# Shaping a minibinder against a Bacteroides DUF2867 protein

The target is a DUF2867 domain-containing protein from Bacteroides, possibly a single domain of it: MKEESLLHFDNSDYDYIDSYKYTIIDKKNRIDIPEIVKAFAKPGPKWFEGLFSLRNKIASLFKLKTPAMVVKKEDNGSNKYEVGTQAGIFKVYGKTATEIILGEDDKHLDLRISLLLEQSKYNENEKKITVTTIVKLNNKIGKYYFFIIKPFHRTIVPLILKRNFKQLESEINA

The starting design is a 76-residue minibinder: DDDFDFDFENDENFQEMLLELMEKLFEALEKAIKNGKDPDELADDFEEIFEKLGDKYGEEYVSHFYAEFIDDFLNN

Co-folded model of the target and the binder:
């Protein structure tokens, strides 16, 4: 696959895929990939933070990388989200003007998340954000680990993202 | 339509069940790794957790996640 197709997996190369789409009004054309990553990385509601902390504690016991182990503070803003840097808990694997690939690789599982920004074909003031997650399970521990987080990922995370992107819409058009 | 998306966000039983399910499954996984338990044996531990939570919260809350467990681990 070429660099323009940032998700390099075909159907036989991954064990799990999902995709969620969000529509956002951007009348002044102010939304770009950095703003979408910022909204994507916003913390969820307070009851969700307990689950995230528990996940990170258990992941460190399995020697999976956690935000506390690899996160460096980003501060200057220049070259933000360049390939090879961190965006919150994830490493940046690829970036174009309209897409960013986030993720991590470890012993138990490989993860990629695509944030794709597209112009709506129905409304010039409208943009579509597509969040695609792919997972490759590298062993049985990874399979059980991913099974535990999968219900949360499929039910709660999409609602948190909908809320965060709605908030971004509000901020951009304010 | 937007109100339908928030109905289960206001269901405190669902939220509590999901948190407890994840905690119990993580505890079982952690214990298995610390005690050197064969990962193939975790399926029985997980199934017991689903049964207990179904008894506690009601089968309706658990059945969707249990069906996914069956698909991922017992039918493959």
């Amino acid at each position: 696959m070429k660099e323009e197709s940032l998700l390099h997996f075909d159907n036989s190369d991954y064990d799990y895929i999902d995709s969620y789409k969000y529509t956002i009004i951007d009348k002044k054309n102010r939304i770009d990939i950095p703003e979408i990553v910022k909204a994507f990385a916003k913390p969820g509601p307070k009851w969700f933070e307990g689950l995230f902390s528990l996940r990170n504690k258990i992941a460190s016991l399995f020697k999976l990388k956690t935000p506390a182990m690899v996160v460096k503070k980003e501060d200057n803003g220049s070259n933000k989200y360049e390939v090879g840097t961190q965006a919150g808990i994830f490493k940046v694997y690829g970036k174009t003007a309209t897409e960013i690939i986030l993720g991590e690789d470890d012993k138990h599982l490989d993860l990629r998340i695509s944030l794709l920004l597209e112009q709506s074909k129905y409304n010039e003031n409208e943009k579509k954000i597509t969040v695609t997650t792919i997972v490759k399970l590298n062993n049985k521990i990874g399979k059980y680990y991913f099974f535990i987080i999968k219900p949360f990922h499929r039910t709660i995370v999409p609602l948190i993202l909908k809320r965060n992107f709605k908030q971004l819409e509000s901020e951009i058009n304010a | 339509d937007d109100d339908f998306d928030f109905d289960f966000e206001n269901d405190e039983n669902f939220q509590e069940m999901l948190l407890e399910l994840m905690e119990k499954l993580f505890e079982a996984l952690e214990k298995a790794i610390k005690n050197g338990k064969d990962p193939d044996e975790l399926a029985d531990d997980f199934e017991e957790i689903f049964e207990k939570l179904g008894d506690k919260y009601g089968e309706e809350y658990v059945s969707h996640f249990y069906a996914e467990f069956i698909d991922d681990f017992l039918n493959n």

The target site is mostly helical and hydrophobic. One stretch runs from W47 through L51, L54 and I58 to F62. Another includes Y144, F147, I148, P151, F152 and L159, bordered by the positively charged K143, K150, R154 and R163.

All structures and binding outcomes here come from computer prediction rather than experiment. Each variant is made from the best design so far and compared with it, and edited positions always belong to the binder.

## The binder's three helices

Q: In helix 1, M22 rests on target L51 and F152, and E23 on target L54. What do M22Y and E23I do together?

A: Predicted affinity falls sharply, and the variant has no reliable placement on the target. A rigid tyrosine may fit poorly where flexible methionine lay, though either edit could be responsible.

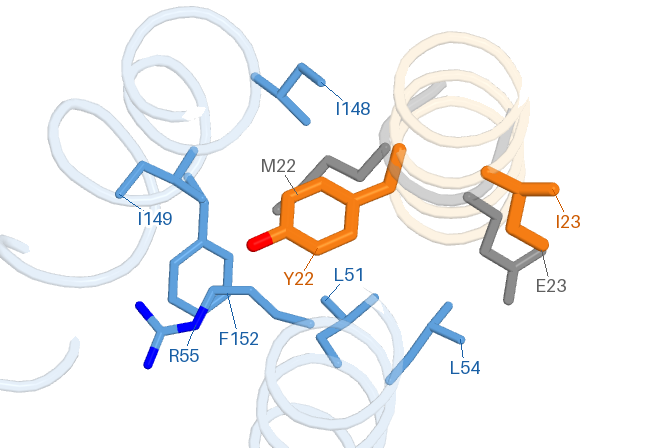
M22Y and E23I near target L51, L54 and F152, with old side chains gray, new ones orange and target residues blue. Here and below, any dashes link polar atoms that lie close in one sampled model; a bond that most other predictions lack is treated as absent in the text.

Q: I33 touches target F62 and I141. In helix 3, F65 touches target P151, while E68 and D72 form salt bridges to target R154 and K150. How does I33V, F65H, E68D and D72M fare?

A: It is a much poorer predicted binder, and its position is uncertain. Smaller hydrophobic contacts and disturbed charge pairs may both contribute.

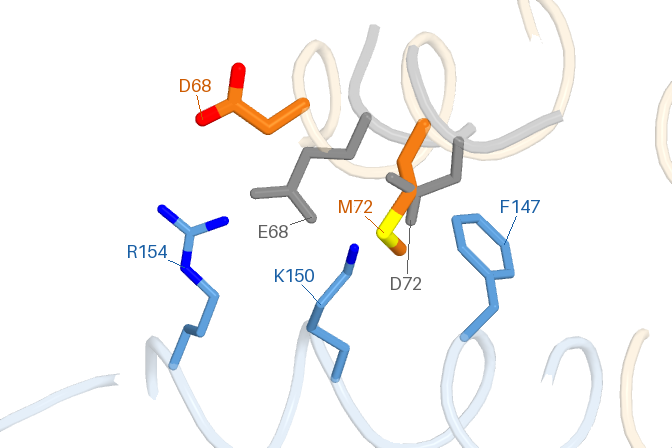
D72M and E68D, overlaid on the earlier pose, near target F147, K150 and R154.

Q: L19 in helix 1 meets target L51, and F46 in helix 2 meets target Y144, F147 and I148. What follows from L19P with F46L?

A: Computed binding goes down steeply. P19 only grazes target L51, and L46 keeps just F147. Proline can distort a helix and leucine covers less surface than phenylalanine, so either could hurt.

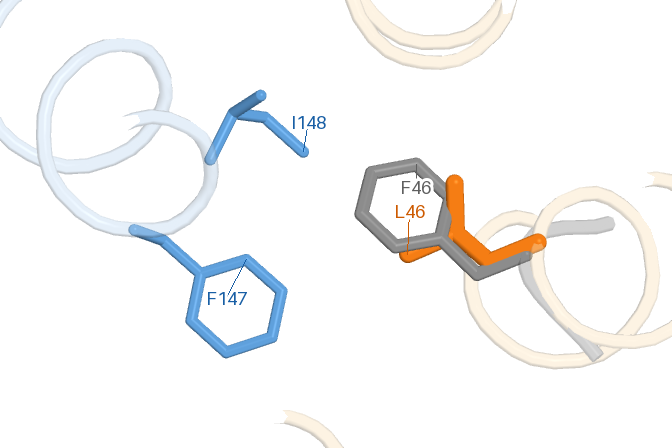
F46L beside target F147 and I148, with the old binder overlaid on the new pose.

Q: E12 and K24 have no lasting target contact. P39 touches target K140 and hydrogen-bonds to Y144 through the backbone, and F69 lies on target F147. What about E12P, K24L, P39I and F69Y?

A: The variant is predicted to bind far worse and lacks a dependable pose. A proline in helix 1 is one suspect, but no edit can be singled out.

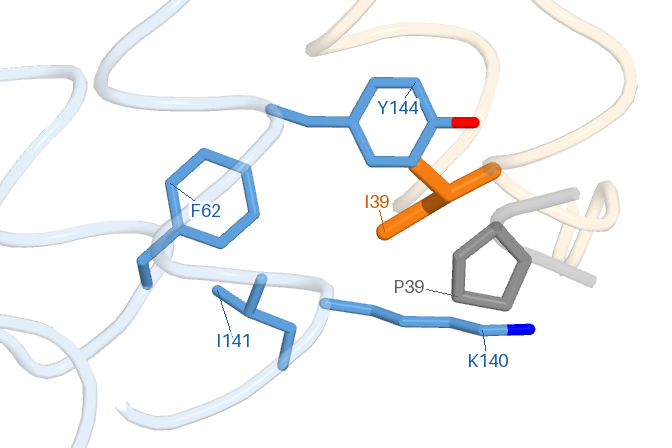
P39I near target K140, I141 and Y144.

## Around target F62 and Y144

Q: D5 and F14 make no steady contact with the target, whereas E30 lies against target L61 and L42 against target Y144. What happens with D5Q, F14L, E30V and L42F?

A: Predicted affinity falls. V30 moves to target F62, and F42 spreads across Y144, F147 and I148. Binder P39 and F46 lose interactions with target Y144, so the new ring may displace useful neighbours.

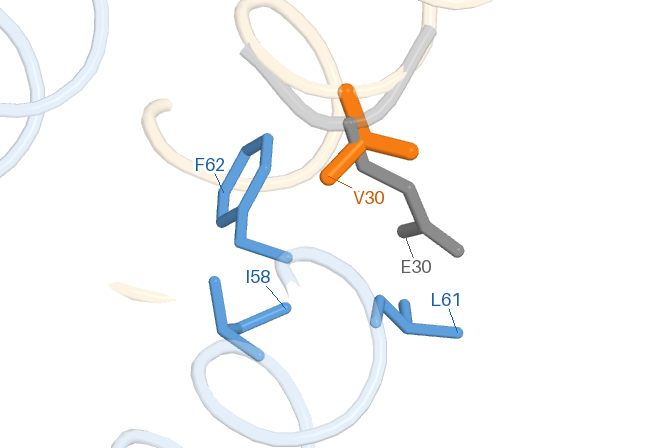
E30V near target I58, L61 and F62.

Q: L29 in helix 1 sits among target F62, Y144, Y145 and I148. What comes of L29G, paired with D5S at the noncontacting loop position?

A: The pair is expected to hurt badly, and no trustworthy pose emerges. Glycine probably leaves a hydrophobic gap that nothing in this variant makes up for.

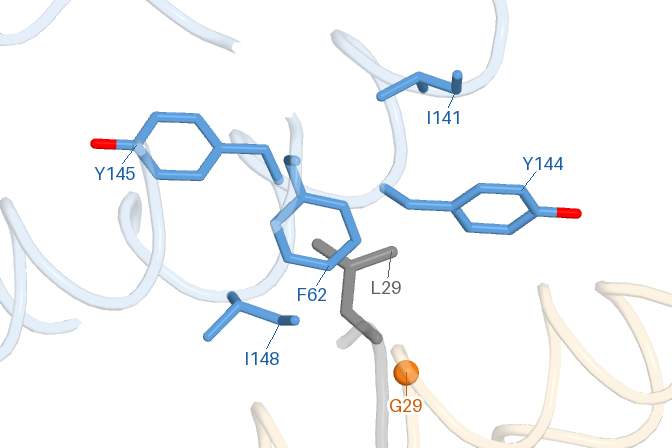
L29G among target F62, Y144, Y145 and I148.

Q: D5 lacks a steady partner, and P39 in helix 2 meets target K140 and Y144. How do D5Y and P39I fare?

A: Predicted affinity rises, and this becomes the best design so far. Y5 has no steady contact either, but I39 packs against target K140, I141 and Y144. That added hydrophobic contact is a plausible cause, although P39I did not rescue the earlier variant containing it.

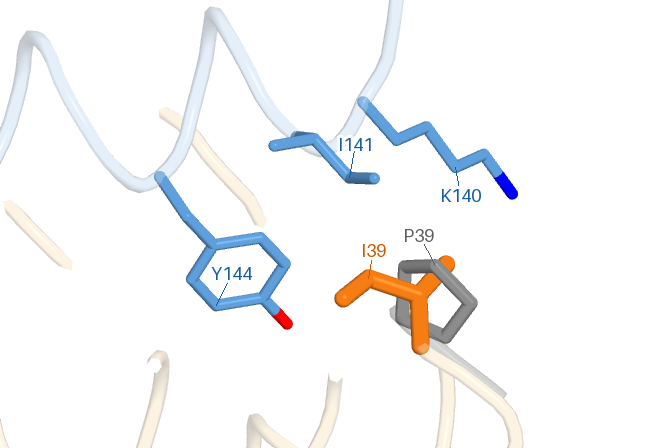
P39I beside target K140, I141 and Y144.

Q: L29 still lies among target F62, Y144, Y145 and I148. D72 has a salt bridge to target K150 and a backbone hydrogen bond to K143. What do L29G and D72L do?

A: Computed binding drops a long way, with no credible placement. The unfilled space at binder position 29 may again matter, perhaps along with the lost charge pair.

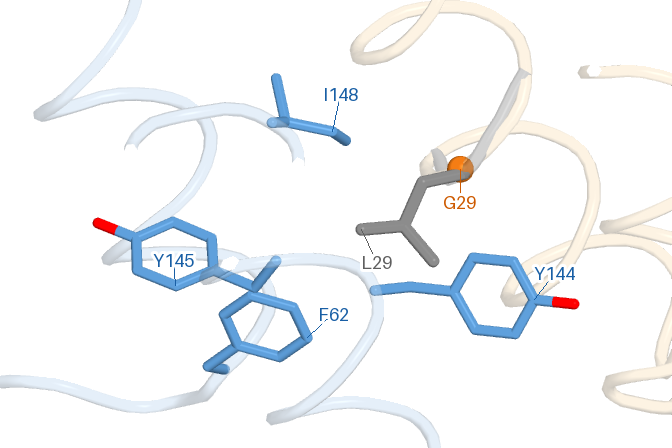
L29G, overlaid on the earlier pose, near target F62, Y144, Y145 and I148.

## Around target W47, F147 and F152

Q: E9, in the binder's opening loop, touches target L159, and F69 touches target F147. What is the effect of E9D with F69Y?

A: The variant is a poorer predicted binder, and its pose shifts. D9 hydrogen-bonds to target W47 and pairs with R163, while Y69 adds target P151. Hydrogen bonds to target K143 and Y144 disappear, so the gains may not cover the losses.

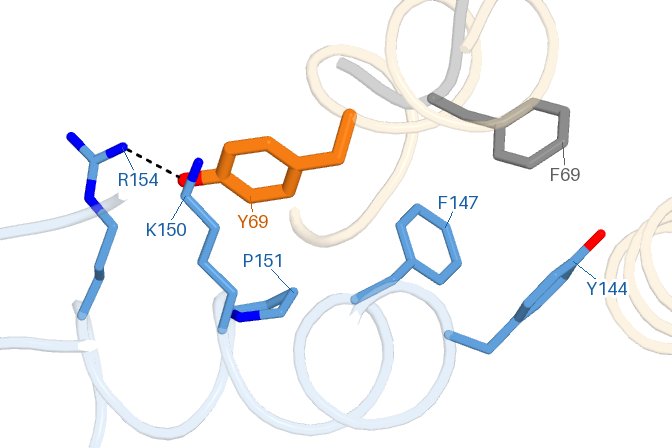
F69Y near target F147, K150, P151 and R154.

Q: L25 rests on target F147 and I148, and E30 on target L61. Where do L25F and E30Q lead?

A: They are expected to hurt. The binder shifts, with F25 turning to target F152 and Q30 staying on L61. Binder F26 loses target L54 and Y145, suggesting that the larger neighbour may unsettle its packing.

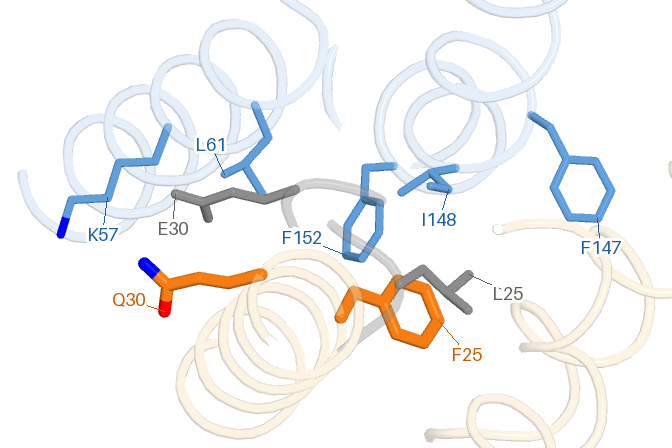
L25F and E30Q near target L61, F147, I148 and F152.

Q: F8 contacts target W47, I156 and L159, D38 has no steady partner, and F69 contacts target F147. What results from F8I, D38K and F69Y?

A: Computed binding goes up, and these edits are kept. In a shifted pose, I8 retains target W47 and L159, K38 brushes Y144, and binder E9 pairs with target R163. Y69 packs on target F147, I148 and P151 and hydrogen-bonds to the backbone of I148. That bond may help, but F69Y also appeared in poorer variants, so its value seems to depend on context.

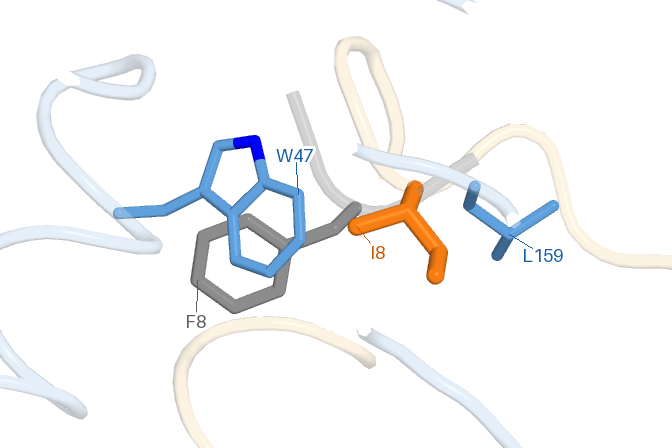
F8I beside target W47 and L159, with the old binder overlaid on the new pose.

Q: I39 now touches target Y144 and F147, and Y69 has its packing and hydrogen bond at target I148. What do I39M and Y69W bring?

A: Predicted affinity falls a great deal. M39 keeps only target Y144, and W69 scarcely reaches F147. Tryptophan lacks tyrosine's hydroxyl and may be too bulky here, though both positions lose contact.

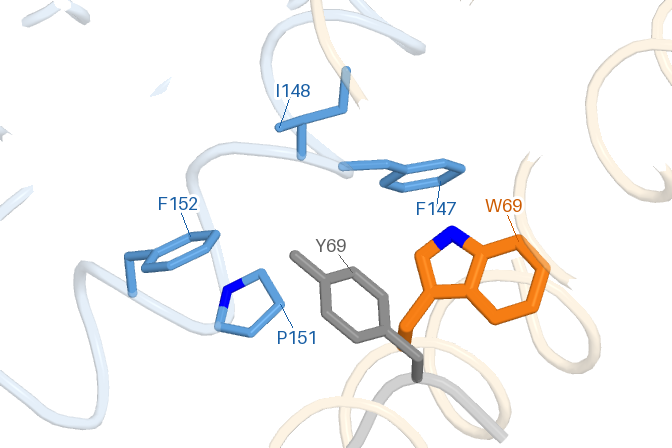
Y69W near target F147, I148, P151 and F152.

## Target surfaces facing binder helices 1 and 3

Q: L19 lies on target G50 and L51. D72 now touches target F147 and forms a salt bridge with R154. How do L19F and D72L fare?

A: The variant is predicted to bind better and becomes the best design so far. F19 extends to target L54, and L72 packs on F147, K150 and P151. Glycine's lack of a side chain may leave room for the ring, while leucine can lie along lysine's hydrocarbon stem. Earlier hydrophobic edits at 72 came in poorer variants, with different partners and before the pose moved.

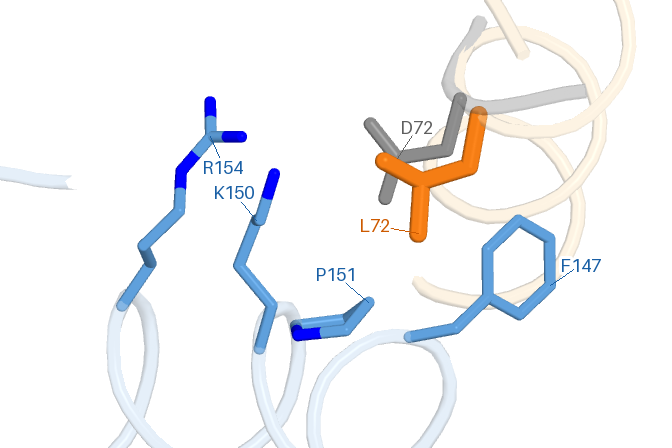
D72L near target F147, K150, P151 and R154.

Q: L29 contacts target F62, Y144 and I148, E30 only skims F62, and E27 and D45 have no steady partners. What happens with E27A, L29G, E30F and D45P?

A: Predicted affinity rises, and all four edits carry forward. G29 hardly touches the target, and A27 and P45 make no steady contact, but F30 packs against target L61 and F62. Binder K37 also gains a backbone hydrogen bond to target Y144. The new ring may compensate for the missing leucine, something the earlier L29G variants lacked, though no variant isolates this.

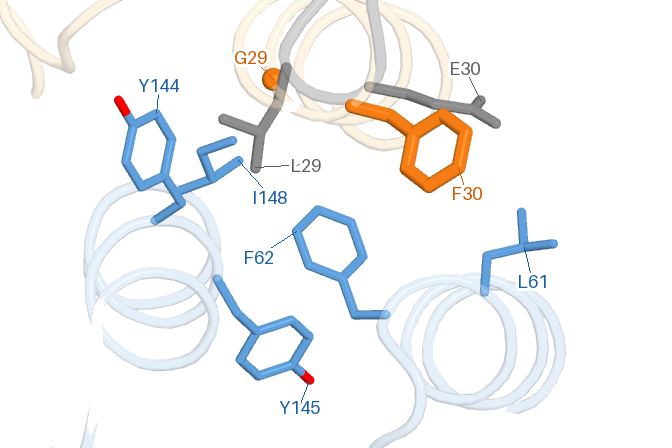
L29G and E30F near target L61, F62, Y144 and I148.

Q: L25 now rests on target F152, and F30 on target L61 and F62. What do L25M and F30Q do?

A: Computed binding goes down. M25 makes only glancing contact with target I148 and F152, and Q30 keeps F62 but loses L61. Thinner hydrophobic coverage at both positions is the likely reason.

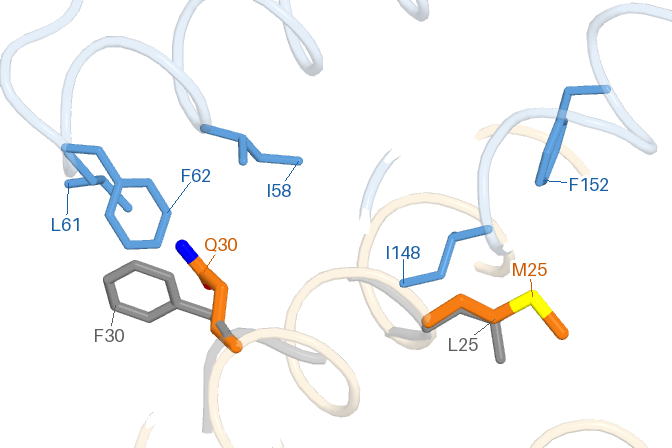
F30Q and L25M near target L61, F62, I148 and F152.

## What this target wants

The best design overall carries D5Y, F8I, L19F, E27A, L29G, E30F, D38K, P39I, D45P, F69Y and D72L. It is predicted to bind far better than the start, with a confidently modelled interface.

Final sequence: DDDFYFDIENDENFQEMLFELMEKLFAAGFKAIKNGKKIDELADPFEEIFEKLGDKYGEEYVSHFYAEYIDLFLNN

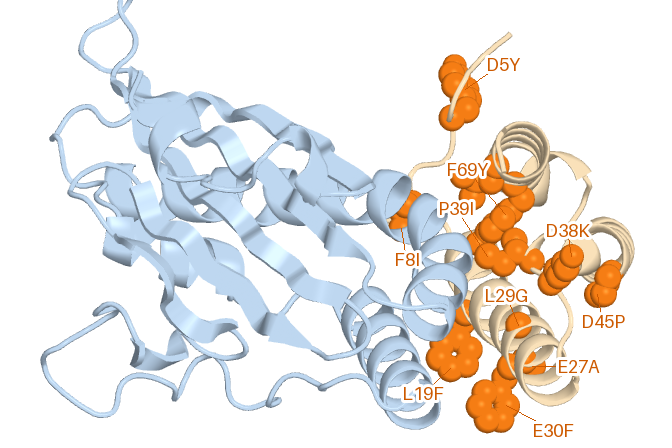
The final complex, with the target pale blue, the binder pale orange and side chains that differ from the start as orange spheres.

The predictions favor broad hydrophobic coverage from binder helix 1. F19 and M22 cover target L51 and L54, and L25 meets target F152. The aromatic F26 and F30 cover the patch around target F62. In helix 2, a branched I39 suits target Y144 and F147.

In helix 3, they favor F65, Y69 and L72 around target P151, with the tyrosine hydrogen-bonding to the backbone of target I148. At the edges, binder I8 packs on target W47 and L159, while the acidic E9 and E68 pair with target R163 and R154.

The predictions argue against tryptophan at binder position 69, glutamine at 30, replacing L25, proline at 12 or 19, and glycine at 29 without compensating packing. Every variant combines edits, so these preferences are inferences, and the same side chain can fare differently as its neighbours and the pose change.